The target is GTP cyclohydrolase 1 from Haemophilus influenzae, the enzyme that begins bacterial folate synthesis.

Target sequence: MSKISLDALNVRNALIEKGIETPMIDPTQAKNERRESIAKHMHEVMKLIGLDLRDDSLEETPNRLAKMFIDEIFSGMDYANFPKMTKIKNQMKVSEMVQVNDITLTSTCEHHFVTIDGKVCVAYYPKDWVIGLSKINRIVSFFAQRPQVQERLTEQLLTAFQTILETDDVAVYVKATHFCVKARGIRDTNSYTVTSAYGGVFLEDRDTRKEFLATVQK

Its site combines strands, loops and a helix, and faces a 74-residue minibinder.

Starting binder sequence: QSLPEIMFDEMYELLEIMRELSKDPTEENKKLKFIVWQIIFALMDELIDEIPDDDEDLEQRTEDFLEEFQNAAA

The target presents nonpolar Ile88, Met92, Val94 and Val130, polar Thr86 and Ser134, and positively charged Lys84, Lys89, Lys135 and Arg138. All structures and binding outcomes here are computed, not measured. Each mutant is built on the template, the best binder so far.

Could Gln70→Glu with Asn71→Asp, in the binder's third helix, weaken the interaction? Unlikely; predicted binding stays similar, and the template stands. Glu70 trades a hydrogen bond to the backbone of target Lys89 for a salt bridge with that lysine. Position 71 makes no lasting contact either way.

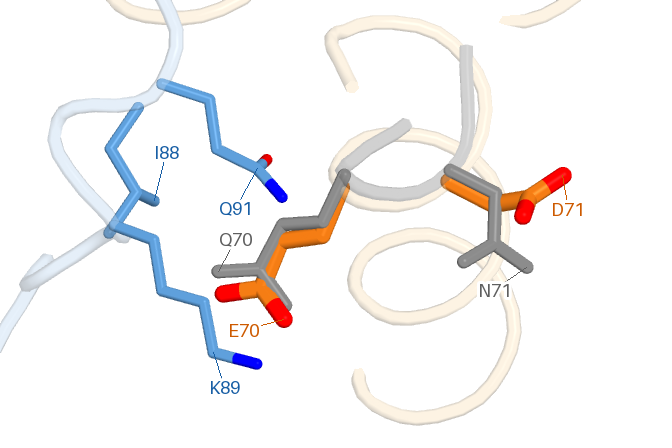
Gln70→Glu and Asn71→Asp near target Ile88, Lys89 and Gln91, with old side chains gray, new ones orange and target residues blue. In every panel, a dashed line is a polar contact in that particular model; some don't hold up in repeat predictions, and the text doesn't count them.

What does Gln70→Glu with Ala74→Asp do to binding? Modelled binding is essentially unchanged, so neither is kept. Glu70 again pairs with target Lys89, and terminal Asp74 hydrogen-bonds to target Gln91, which alanine only grazed. These polar contacts bring no evident net gain.

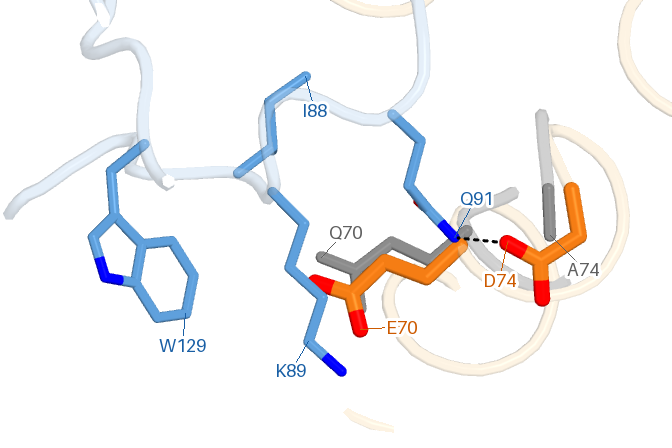
Gln70→Glu and Ala74→Asp near target Ile88, Lys89, Gln91 and Trp129.

Should I prioritize Phe34→Tyr with Ala74→Thr? No particular reason; expected binding is similar, and the template stays. In the second helix, tyrosine rests against target Met92 and Val94 as phenylalanine did, while Thr74 still only brushes target Gln91.

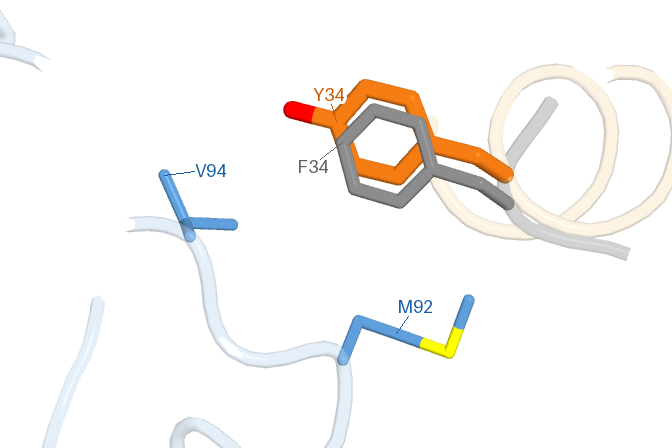
Phe34→Tyr beside target Met92 and Val94.

After Asp49→Lys and Ala74→Leu, does the binder hold on more or less avidly? Far less avidly, the prediction suggests, and both are dropped. Asp49, in the second helix, formed salt bridges with target Lys135 and Arg138, whereas Ala74 hardly reached the target. The mutant cannot be placed reliably. Charge repulsion is a plausible cause, though neither mutation is tested alone.

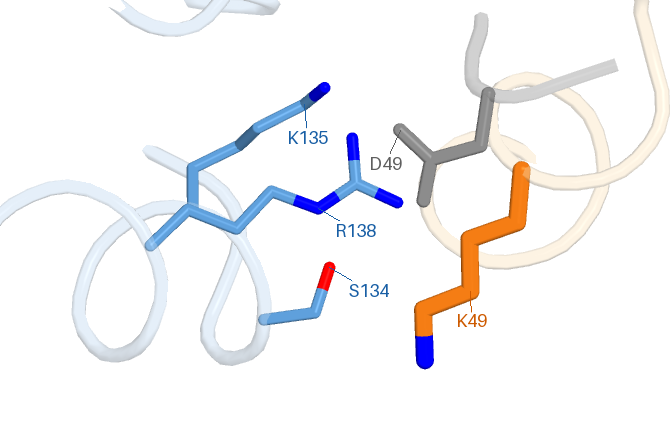
Asp49→Lys near target Ser134, Lys135 and Arg138.

Could Gln70→Glu alone weaken the interaction? Unlikely; it is predicted to strengthen it slightly, and this mutant becomes the template. Glu70 still lies against target Lys89 and bonds to its backbone, but loses the bond to target Gln91, while binder Ala73 meets target Met92. No salt bridge appears here, and the contacts do not clearly explain the small gain.

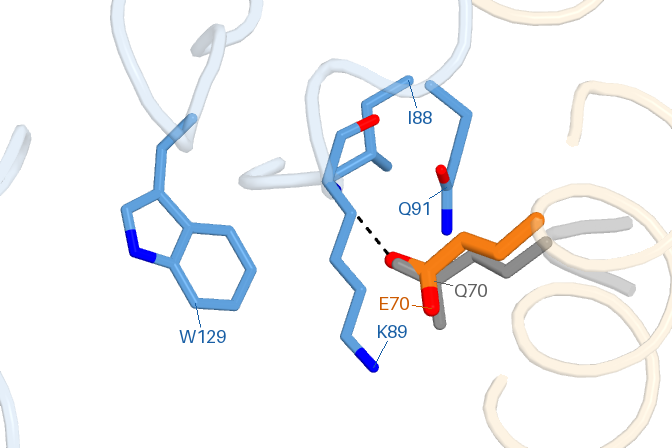
Gln70→Glu near target Ile88, Lys89, Gln91 and Trp129.

What do Ile48→Tyr and Phe69→Tyr, in the second and third helices, do to binding? They impair predicted binding and are set aside. Tyr48 keeps isoleucine's contact with target Thr86 but loses Lys84, while ring 69 stays on target Ile88. Binder Trp37 also loses target Val130, and binder Glu70 loses target Lys89. The larger, more polar side chains may shift the fit, but neither can be blamed individually.

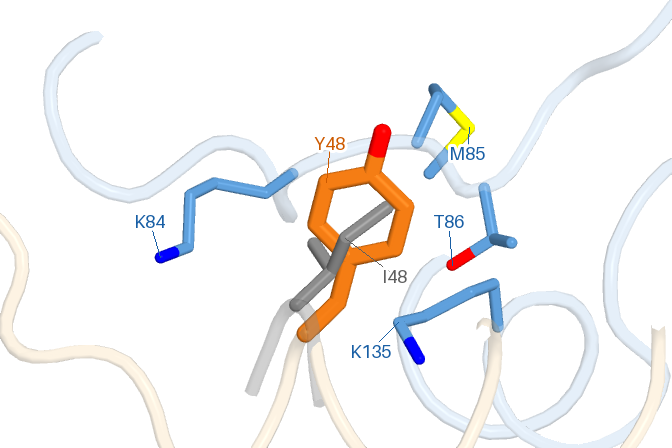
Ile48→Tyr near target Lys84, Met85, Thr86 and Lys135.

Should I prioritize Asp45→Ser when choosing binders to make? No; computed binding falls sharply. From the second helix, Asp45 hydrogen-bonded to target Thr86 and Ser134 and formed a salt bridge with Lys135. Short, neutral serine probably cannot sustain that network, and the mutant has no dependable binding position.

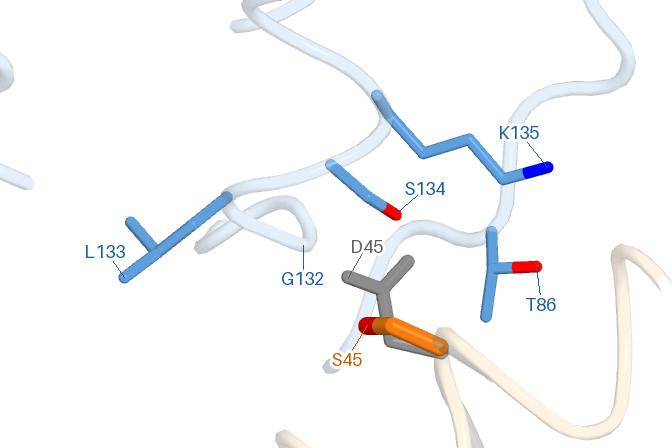
Asp45→Ser among target Thr86, Gly132, Leu133, Ser134 and Lys135.

After Trp37→Val, is binding more or less avid? Much less, by prediction. This second-helix tryptophan covered target Ile88, Met92, Val94 and Val130. Valine is presumably too small to span that nonpolar patch, and the binder's placement becomes uncertain.

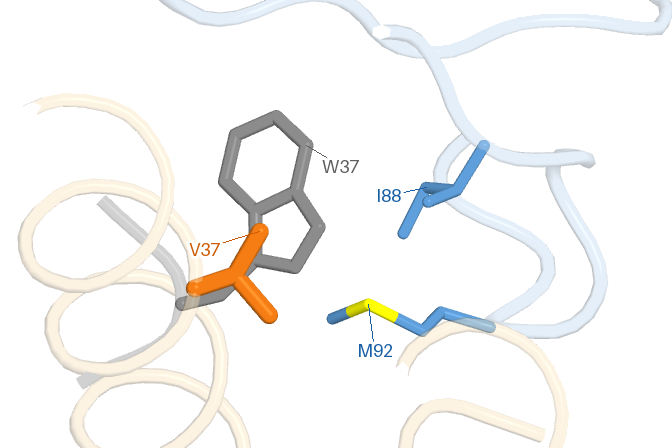
Trp37→Val near target Ile88 and Met92, with the old binder laid onto the new pose.

Could Glu70→Trp weaken the interaction? Yes, it is expected to weaken it greatly, so Glu70 stays. Glutamate, like glutamine, could lie along target Lys89 and hydrogen-bond to its backbone. A bulky indole may not fit there, though the modelled complex is too uncertain to show this.

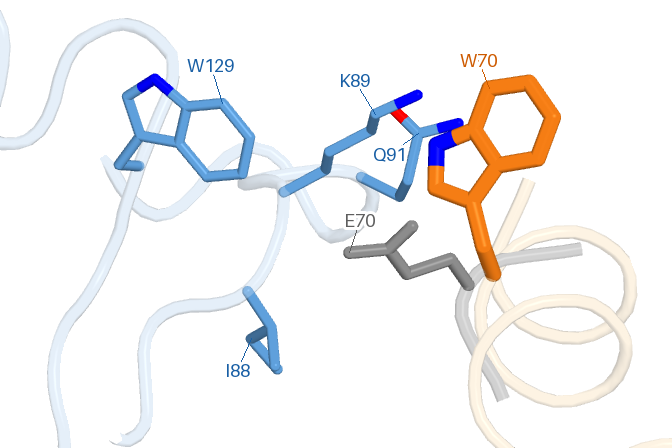
Glu70→Trp near target Ile88, Lys89, Gln91 and Trp129.

What does Met44→Leu, in the second helix, do to binding? It enhances predicted binding and joins Glu70 in the template. Methionine only skimmed target Thr86 and Ile88, whereas leucine settles against Thr86. Its branched, less flexible side chain may fit this surface more snugly.

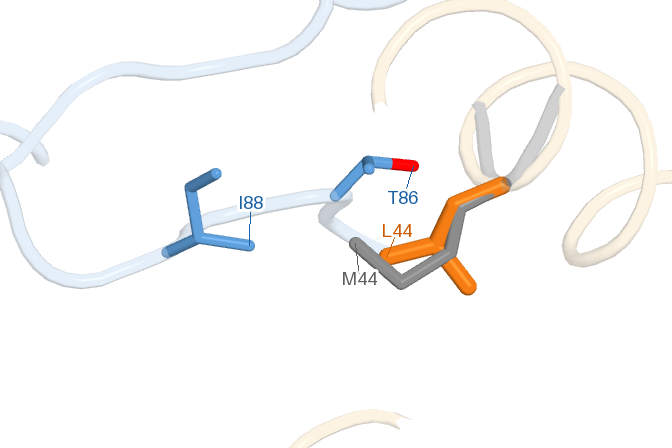
Met44→Leu beside target Thr86 and Ile88.

Should I prioritize Ile51→Glu, in the loop after the second helix? No; modelled binding falls. Glu51 keeps the backbone hydrogen bond to target Lys84 and adds a salt bridge, and binder Pro52 and Glu59 also engage that lysine. However, binder Trp37 loses target Val130. Removing isoleucine may disturb nonpolar packing more than the new charge pairs can repay.

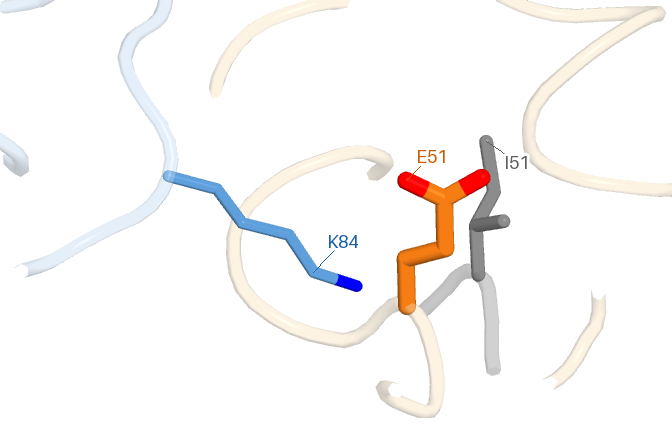
Ile51→Glu beside target Lys84.

After Trp37→Ile, does the binder bind more or less avidly? Far less avidly in the prediction, with no trustworthy arrangement on the target. Like valine, isoleucine is nonpolar but lacks the broad ring that reached from target Ile88 to Val130, suggesting that hydrophobicity alone is not enough.

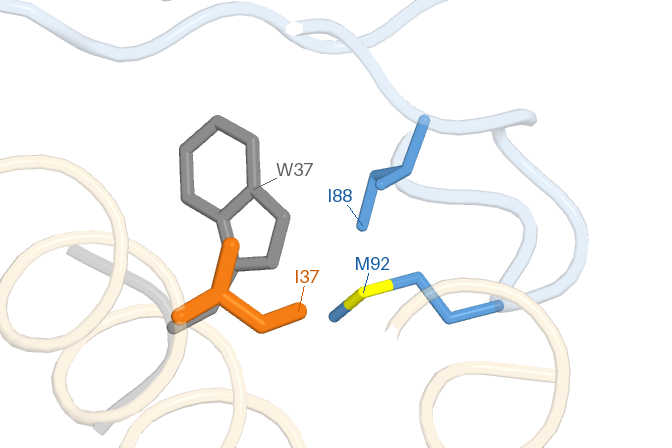
Trp37→Ile near target Ile88 and Met92, with the old binder laid onto the new pose.

Could Phe41→Leu, in the second helix, weaken the interaction? Yes, weaker binding is predicted. Phenylalanine touched target Thr86, Ile88, Val130, Ile131 and Gly132, while leucine reaches only Ile88. The flat ring seems better able to bridge these stretches of the target.

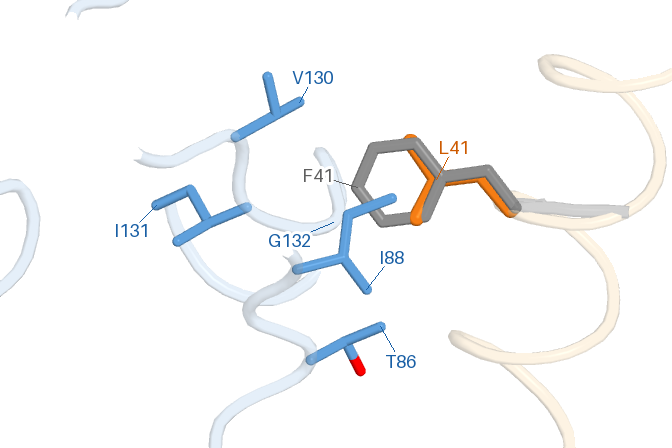
Phe41→Leu among target Thr86, Ile88, Val130, Ile131 and Gly132.

What does Thr26→Ser do to binding? It leaves computed binding about the same and is not kept. Neither residue in this binder loop steadily touches the target, so losing a methyl group probably matters little.

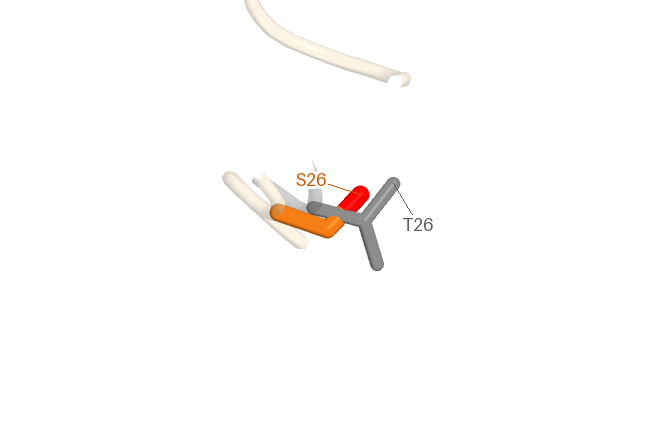
Thr26→Ser, with no target residue close enough to draw.

Should I prioritize Gln38→Lys? No particular reason; predicted binding hardly moves, and the template stands. Although it follows Trp37 in the binder's second helix, position 38 has no persistent target contact with either side chain, which may be why the added charge is tolerated.

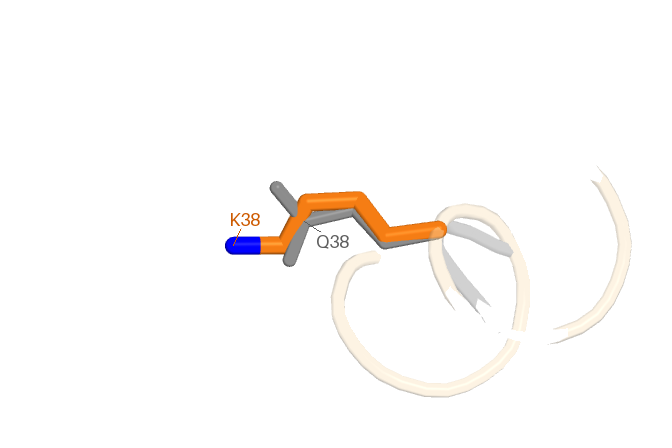
Gln38→Lys, with no target residue close enough to draw.

After Thr62→Tyr and Leu66→Lys, both in the third helix, is binding more or less avid? More avid, by prediction, and both enter the template. Lys66 retains leucine's contact with target Ile88 and adds a hydrogen bond to the backbone of target Lys87, as suits a hydrocarbon stem with a polar tip. Tyr62 brushes target Thr86, where threonine had no regular contact, while binder Leu44 and Ile48 lose their packing on Thr86. The gain cannot be assigned to either mutation alone.

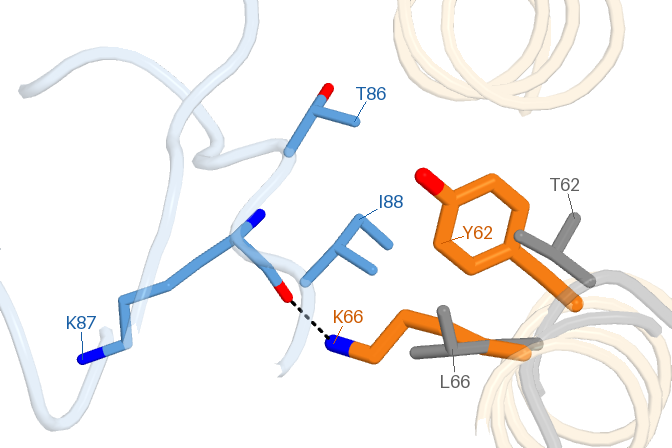
Thr62→Tyr and Leu66→Lys near target Thr86, Lys87 and Ile88.

The best design overall carries Met44→Leu, Thr62→Tyr, Leu66→Lys and Gln70→Glu. It is predicted to bind far better than the start, with moderate confidence in its interface.

Final binder sequence: QSLPEIMFDEMYELLEIMRELSKDPTEENKKLKFIVWQIIFALLDELIDEIPDDDEDLEQRYEDFKEEFENAAA

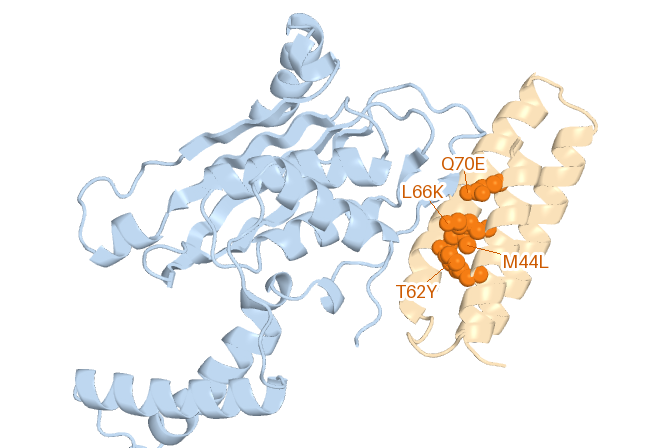
The final complex, with the target pale blue, the binder pale orange and side chains that differ from the start as orange spheres.

Against this target, the predictions favor a binder with broad aromatic rings at the center: Trp37 over target Met92, Val94 and Val130, and Phe41 reaching from target Thr86 and Ile88 to Gly132. Binder position 34 appears to accept phenylalanine or tyrosine. They also favor acidic Asp45 at target Ser134 and Lys135, and probably Asp49 facing Lys135 and Arg138. Around this core, they prefer binder Leu44, the Tyr62 and Lys66 pair and, slightly, Glu70.

The predictions disfavor smaller aliphatic residues at binder positions 37 and 41, serine at 45, glutamate at 51, tryptophan at 70, paired tyrosines at 48 and 69, and Lys49 with Leu74. An extra salt bridge at the edge does not reliably improve predicted binding, so preserving the aromatic packing and the Asp45 network comes first.